The starting design is a 126-residue nanobody that does not settle into any well-defined position on its target, the IPT/TIG domain of calmodulin-binding transcription activator homolog 1 from Caenorhabditis elegans. Every structure and every change in binding described here comes from prediction, not from measurement.

Target sequence: EMTPSSSSLKGGQKMLVVGGYYRKGHEYKISFGRGRMMPAVLIHAGVLSCVIPPSAKPEVVQIRVFCNGQAISTASEFTYE

Starting nanobody: EVQLVESGGGLVQAGDSLRLSCTASGRTISNLVSAWFRQAPGKEREFVSVILKQFGYTDYADSVRGRFSISADSAKNTVYLQMNSLKPEDTAVYYCAVKTRMVLVVFGSPRHYDHWGQGTQVTVSS

Here is the predicted structure of the unmutated complex.
């Protein structure tokens, strides 16, 4: 276990995705690498919130935003430590 | 360069209120993720509250929710933490922190933030 990133590996913290054109009435999800899809809540204009899922190991994954099942963002890097 | 100056700490009694201020220079606070953290002796820094002024978003640690309120005054480039119904367990050095604009924001982690103030002591006696 890596002490500086133990909370990141455990997940459970909120993450915000800021700056997109997100609309009411749509279903948003955020992927954390392959196979980890987390529901996202539109909390303000341009801001989505999701809970970070746990990871079994330190790694860098790609984050993508999905709207109604379709990817609407390019990938962004996220690091589990 | 971003510089942060905190003020408003002091010694108060349980049940009292206190307002902390954090004035930024070099960048406007409306473009920043601004947060308050606190650190009691022998403990790790813990998240208290966050504001993303540009988006009208605020959030709080469960231990302070309903008692503390974060706000910002863009004209004065200042972030405030209004602390009501203070308890002895709120005793800590309070730190202001900011992060420049980012797409992904993990606001509860001290490592997320680029710039920190020097801290201001809040002591709550019973």
């Amino acid at each position: 276990e890596m002490t500086p990133s133990s909370s990141s590996l455990k997940g459970g913290q909120k993450m915000l995705v800021v700056g997109g054109y997100y609309r009411k009435g749509h279903e948003y999800k955020i992927s954390f690498g392959r196979g980890r899809m987390m529901p996202a809540v539109l909390i303000h204009a341009g801001v989505l919130s999701c809970v970070i899922p746990p990871s079994a190991k330190p790694e860098v994954v790609q984050i993508r935003v999905f709207c109604n099942g379709q990817a609407i963002s390019t990938a962004s890097e996220f690091t589990y430590e | 360069e971003v510089q942060l100056v905190e003020s408003g700490g002091g010694l108060v009694q349980a049940g009292d209120s206190l307002r902390l201020s954090c004035t930024a220079s070099g960048r406007t606070i409306s473009n920043l993720v601004s947060a308050w953290f606190r650190q009691a002796p022998g403990k790790e820094r813990e998240f208290v509250s966050v504001i993303l002024k540009q988006f009208g978003y605020t959030d709080y640690a469960d231990s302070v929710r309903g008692r503390f309120s974060i706000s910002a005054d863009s004209a004065k480039n200042t972030v405030y933490l209004q602390m009501n119904s203070l308890k002895p367990e709120d005793t800590a050095v309070y730190y202001c922190a900011v992060k420049t604009r980012m797409v992904l924001v993990v606001f509860g982690s001290p490592r997320h933030y680029d710039h920190w103030g020097q801290g201001t002591q809040v002591t709550v006696s019973s």

Residues are numbered sequentially along each chain, without an antibody numbering scheme. Each mutant is made from, and compared with, the baseline, meaning the best design up to that point.

## F55L in CDR2

The F55L mutant is predicted to bind more weakly than the starting design. Leucine keeps the position hydrophobic but gives up the broad, flat face of the ring. Neither design can be placed reliably on the target, so no particular contact accounts for the difference. Phe55 stays.

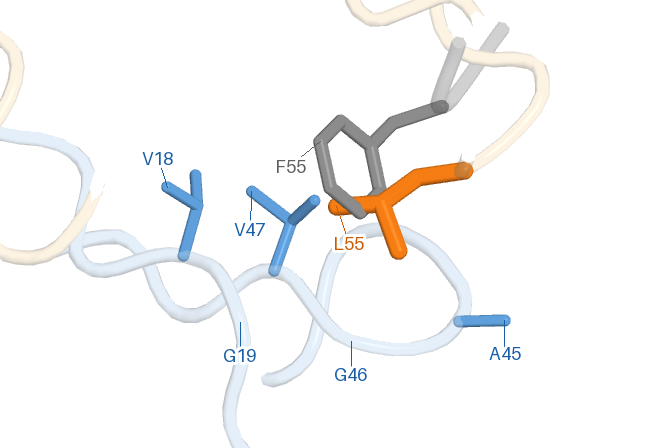
F55L, with the old side chain in gray, the new one in orange, and target Val18, Gly19, Ala45, Gly46 and Val47 in blue. These views use one predicted model apiece and draw its polar contacts as dashes; only those that persist from model to model count as bonds in the text.

## R111V in CDR3

R111V is disfavored by the calculation, and Arg111 is retained. A long, positively charged side chain becomes a short, nonpolar one, but with the complex still undefined before and after, we cannot say what interaction is lost.

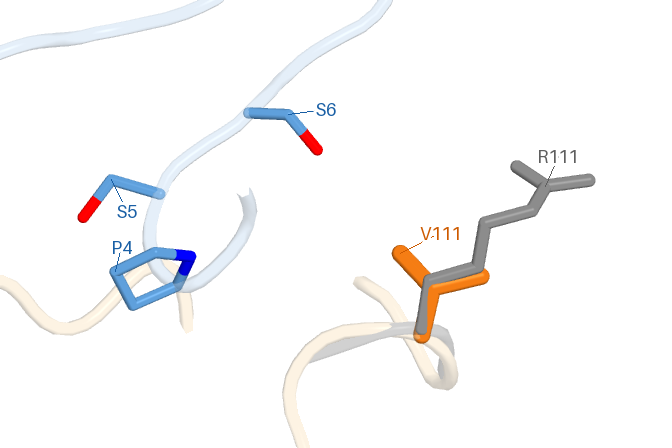
R111V, shown with target Pro4, Ser5 and Ser6.

## G108S in CDR3

G108S is predicted to stabilize the complex and becomes the baseline. The nanobody now takes up a defined position, with its Ser108 hydrogen bonding to target Gln13. Serine adds a hydroxyl and allows fewer backbone conformations than glycine, so the gain could come from the new bond, a better-ordered CDR3, or both.

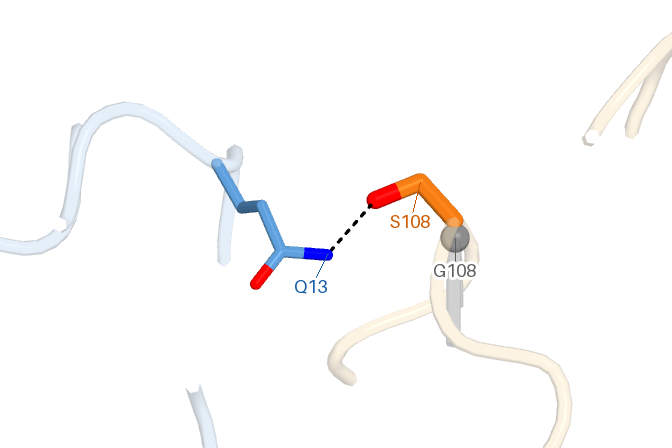
G108S beside target Gln13.

## F107P in CDR3

With F107P, the nanobody is predicted to bind much more weakly. In the baseline, Phe107 lies against target Lys14 and Leu16, whose aliphatic carbons make a good bed for a ring. The mutant has no dependable binding mode. Proline removes the ring, restricts the backbone and eliminates an amide hydrogen, any of which might unseat the loop.

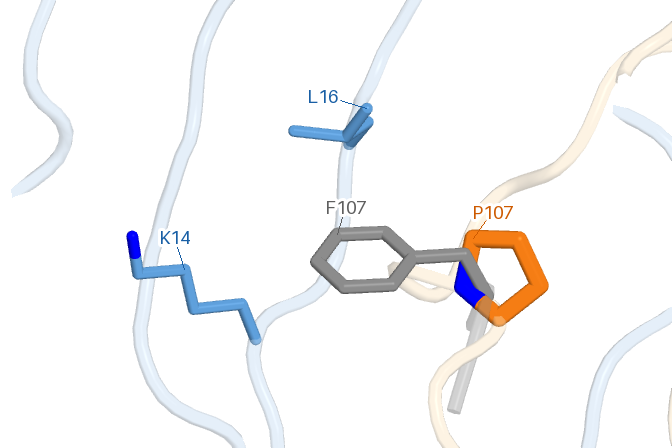
F107P with target Lys14 and Leu16.

## V106H in CDR3

The calculation strongly disfavors V106H. The binder's Val106 nestles among target Gln13, Met15 and Ile52, and with histidine there the nanobody loses its defined placement. A larger, polar imidazole probably fits poorly on this mostly hydrophobic patch, so the valine remains.

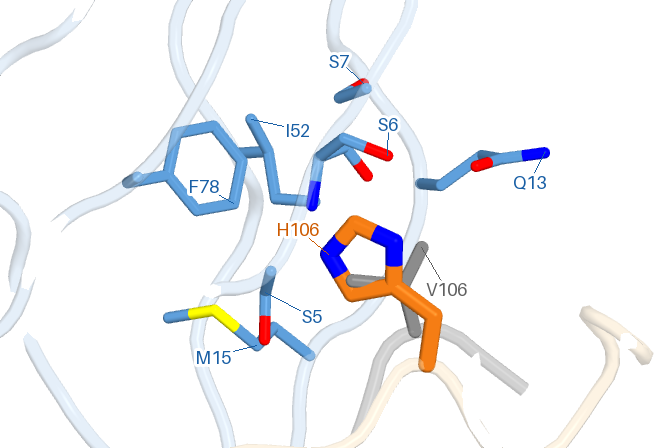
V106H among target residues including Gln13, Met15, Ile52 and Phe78.

## F55Y in CDR2

The F55Y mutant is predicted to bind more tightly, and the mutation joins G108S in the baseline. Phe55 rests against target Val18, His44 and Val47; tyrosine keeps those partners and also reaches target Gly46. No hydrogen bond appears for the hydroxyl, so the benefit may lie in extending the ring's packing. That would fit the earlier result with leucine, although that comparison lacks a reliable structure.

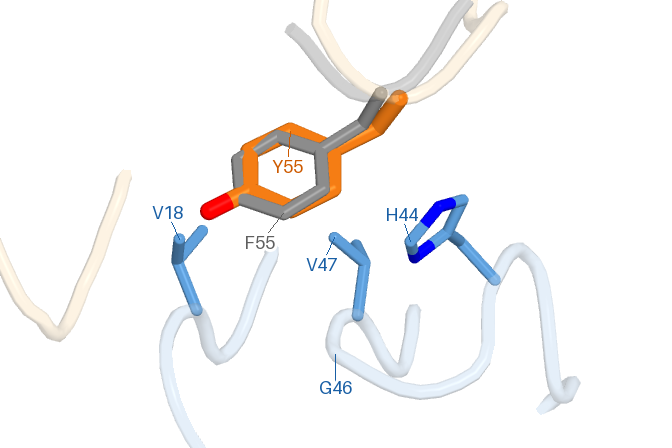
F55Y with target Val18, His44, Gly46 and Val47.

## R101H, S108K and R111L in CDR3

Together, R101H, S108K and R111L are predicted to destabilize the complex severely. In the current baseline, Arg101 only grazes target Glu1, Ser108 makes just a light contact with target Gln13, and Arg111 forms a salt bridge with target Glu81. None of the replacements holds a lasting contact. Elsewhere, binder Lys99 loses its hydrogen bond to target Thr3, and binder Val105 its packing against target Leu16. The broken salt bridge is a plausible cause, but its share cannot be separated from the rest.

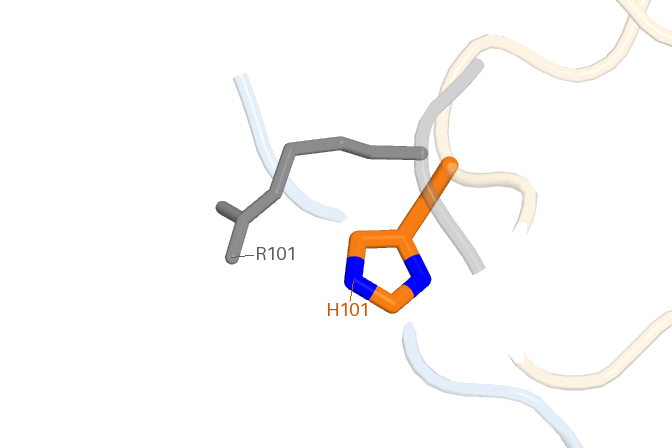
R101H, with the old binder laid onto the new pose and no target residue near enough to draw.

## K99S, V103L and F107W in CDR3

The mutant combining K99S, V103L and F107W is predicted to bind far more weakly. All three positions are engaged in the baseline: Lys99 hydrogen bonds to target Thr3, the Val103 backbone pairs with that of target Val18, and Phe107 covers target Lys14 and Leu16. Afterward, no clear arrangement of the complex emerges. Shortening the lysine or enlarging either hydrophobic residue could be responsible.

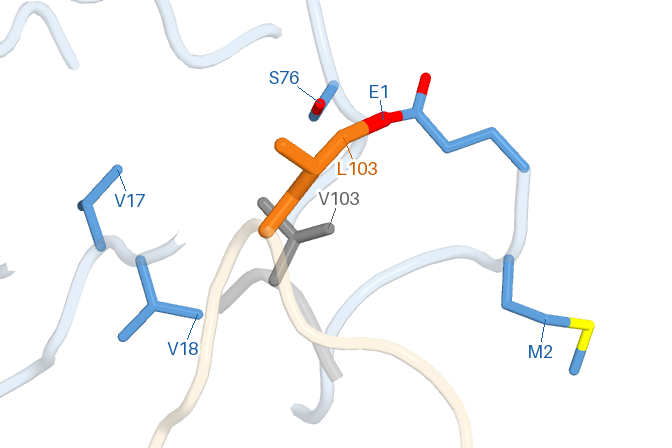
V103L with target Glu1, Met2, Val17, Val18 and Ser76.

## D59Y in CDR2

D59Y is heavily disfavored by the calculation. Binder Asp59 makes a salt bridge with target Lys14, the same lysine that binder Phe107 leans on. Tyrosine is neutral and much bulkier, and with it the nanobody's position becomes uncertain. The charge pair probably helps anchor CDR2, though crowding by the ring may also contribute.

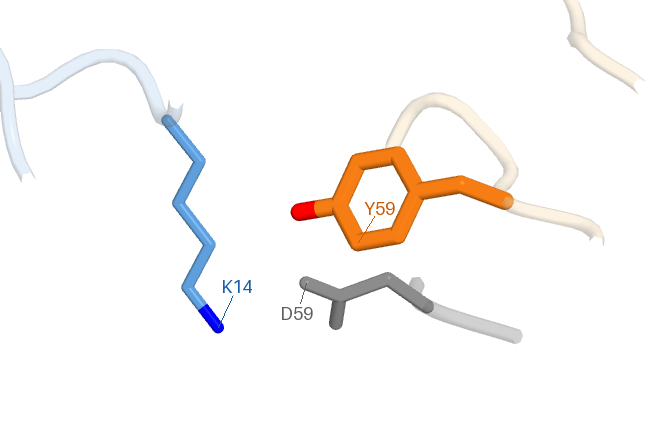
D59Y next to target Lys14.

## S34T in CDR1

S34T is predicted to weaken binding and is not kept. Neither serine nor threonine touches the target consistently here, although binder Val105 loses its packing against target Leu16 in the mutant. The extra methyl group may act through the nanobody's own structure, but the contacts offer no firm explanation.

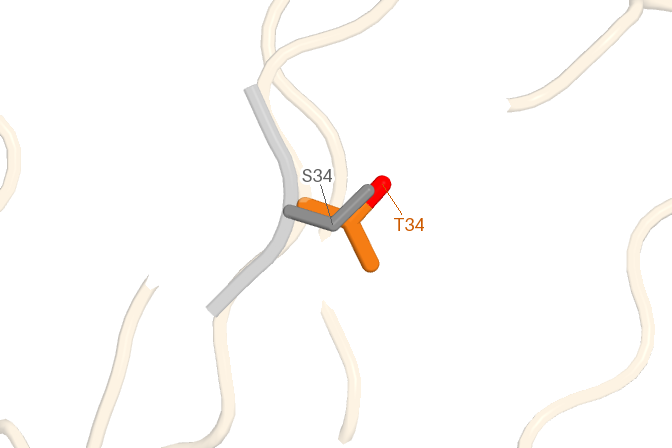
S34T, with no target residue close enough to be shown.

## V105I in CDR3

The calculation disfavors V105I. The main-chain hydrogen bond to target Leu16 survives, but the longer side chain shifts its packing from target Leu16 to Val18. Binder His112 gains contact with target Ser5, while binder Leu104 comes away from target Ile63. The added bulk seems to nudge the loop into a poorer overall fit, and Val105 stays.

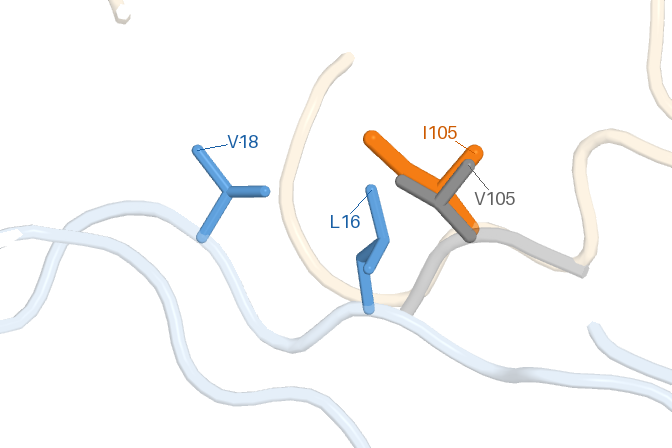
V105I with target Leu16 and Val18.

## Y55N in CDR2

Y55N is predicted to destabilize the complex greatly. Binder Tyr55 spreads across target Val18, His44, Gly46 and Val47, a surface that a small, polar asparagine is unlikely to cover, and the mutant has no well-defined position. Taken with the leucine and phenylalanine results, this suggests that the site prefers a large aromatic side chain.

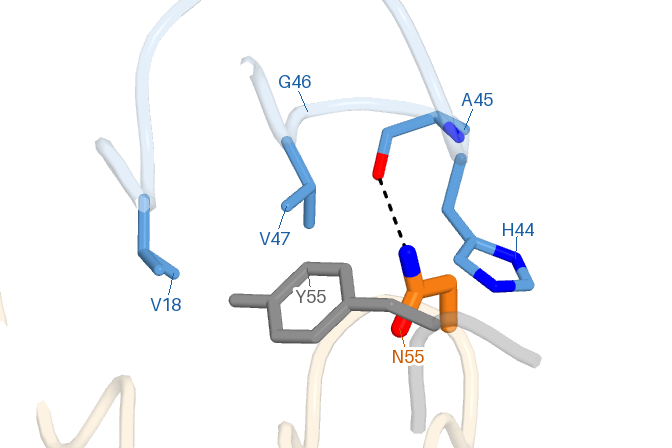
Y55N with target Val18, His44, Ala45, Gly46 and Val47.

## V103I in CDR3

V103I leaves predicted binding essentially unchanged, so the baseline stands. Both residues hydrogen bond to target Val18 backbone to backbone, which may be why a modest side-chain change matters little. Binder Val105 again loses its packing against target Leu16, this time at no evident cost, so that loss alone is unlikely to explain S34T or V105I.

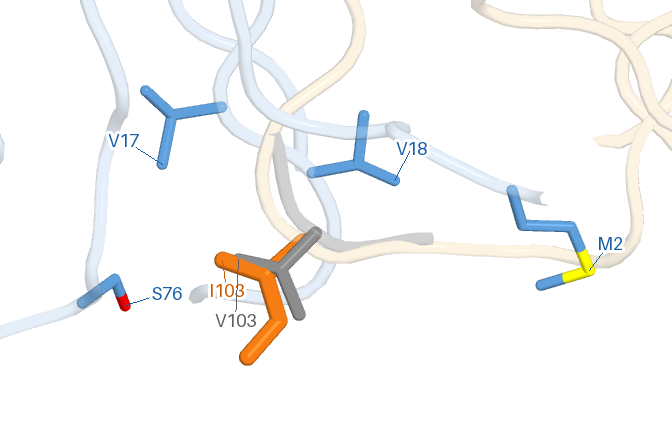
V103I with target Met2, Val17, Val18 and Ser76.

## S108N in CDR3

The S108N mutant is predicted to bind much more weakly. Ser108 only brushes target Gln13 in this baseline, yet asparagine leaves the nanobody without a settled binding mode. So light a contact does not explain so large an effect. Serine may suit the available space or the loop's conformation in a way that the larger amide cannot.

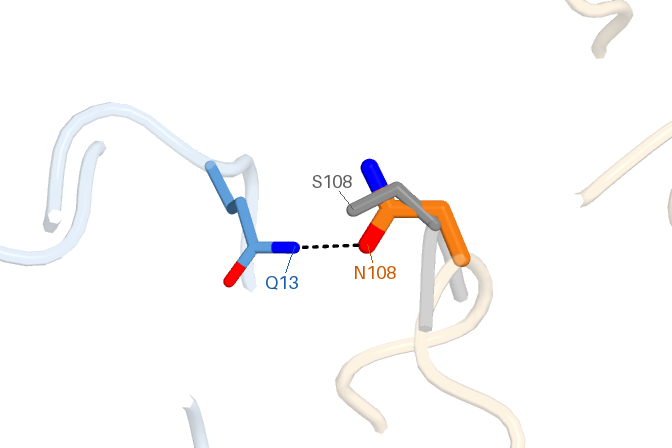
S108N beside target Gln13.

## M102L, V103G and S109D in CDR3

The combination of M102L, V103G and S109D is favored by the calculation, and all three enter the baseline. Leu102 sits against target Val18, which methionine only skimmed. Gly103 preserves the backbone hydrogen bond to that same valine without any side chain. Asp109 lightly touches target Ser6 and Gln13, where serine had no persistent partner.

The rest of the loop adjusts as well. Binder His112 gains packing against target Ser5, while binder Lys99 gives up its hydrogen bond to target Thr3. Binder Leu104 loses its backbone hydrogen bond to target Ser5 and its contact with target Ser76. Better packing by leucine, perhaps eased by the flexible glycine, is a reasonable interpretation, but no single mutation can take the credit.

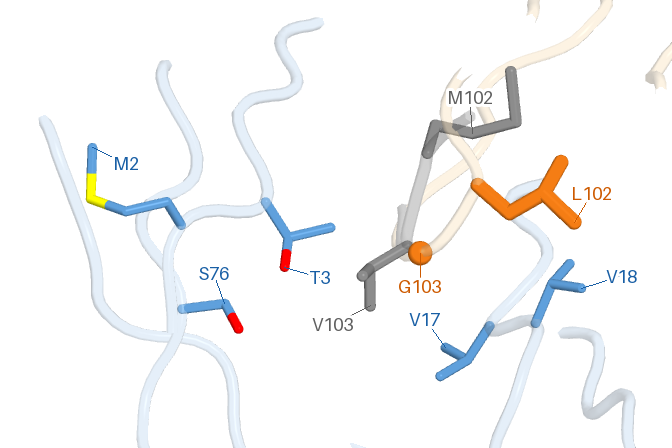
V103G and M102L with target Met2, Thr3, Val17, Val18 and Ser76.

## L104R in CDR3

L104R is predicted to destabilize the complex, and Leu104 is kept. The leucine fits against target Ser5, Met15, Val17 and Ile63, a largely nonpolar surface. Of these, arginine retains only Met15, while adding a hydrogen bond to target Ser76; binder Val105 also recovers its packing against target Leu16. These gains apparently fail to repay the lost hydrophobic contact.

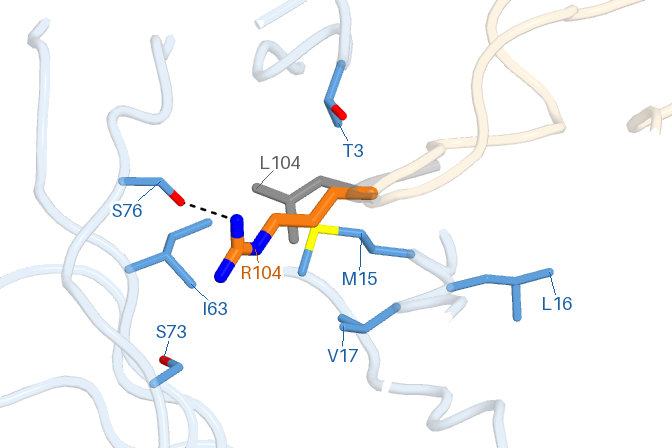
L104R among target residues including Met15, Val17, Ile63 and Ser76.

## The final design and what the target favors

The best design carries F55Y, M102L, V103G, G108S and S109D. It is predicted to bind far more tightly than the starting nanobody, although confidence in the modelled interface is only moderate.

Final nanobody: EVQLVESGGGLVQAGDSLRLSCTASGRTISNLVSAWFRQAPGKEREFVSVILKQYGYTDYADSVRGRFSISADSAKNTVYLQMNSLKPEDTAVYYCAVKTRLGLVVFSDPRHYDHWGQGTQVTVSS

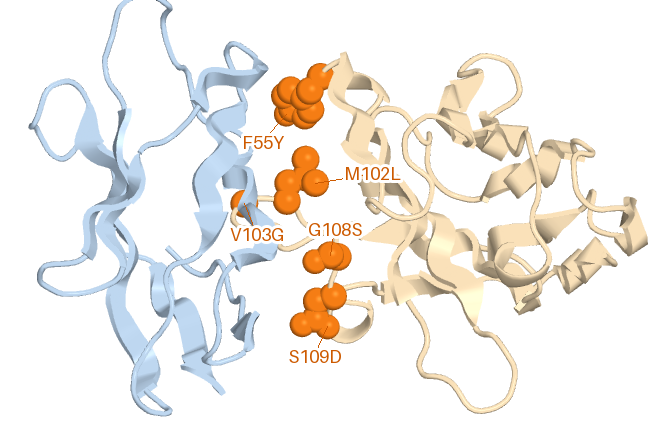
The whole final complex, with the target in pale blue, the binder in pale orange and the side chains that differ from the start as orange spheres.

The predictions favor a CDR3 that runs alongside a target strand, with the backbones of binder Gly103 and Val105 bonded to those of target Val18 and Leu16. Hydrophobic side chains surround this pairing. Binder Leu102 meets target Val18, Leu104 covers target Met15, Val17 and Ile63, the compact Val106 fits against target Met15 and Ile52, and Phe107 lies over target Lys14 and Leu16.

In CDR2, the calculation favors an aromatic residue at position 55, with tyrosine the best of those tried against the patch around target His44 and Val47. Binder Leu52 and Tyr57 add packing on target Leu16, though neither is tested by mutation.

Polar contacts complete the modelled interface. The preferred binder has an acidic residue at 59 for target Lys14, a basic one at 111 for target Glu81, and a small serine at 108, which hydrogen bonds to target Gln13 in the final complex. Binder His112, also untested, hydrogen bonds to target Ser6.

Position 103 appears to tolerate some variety as long as its backbone bond is kept. The predictions argue against proline at 107, extra bulk at 105 or 108, large polar or charged residues at 104 or 106, removing the ring at 55, and giving up either salt bridge.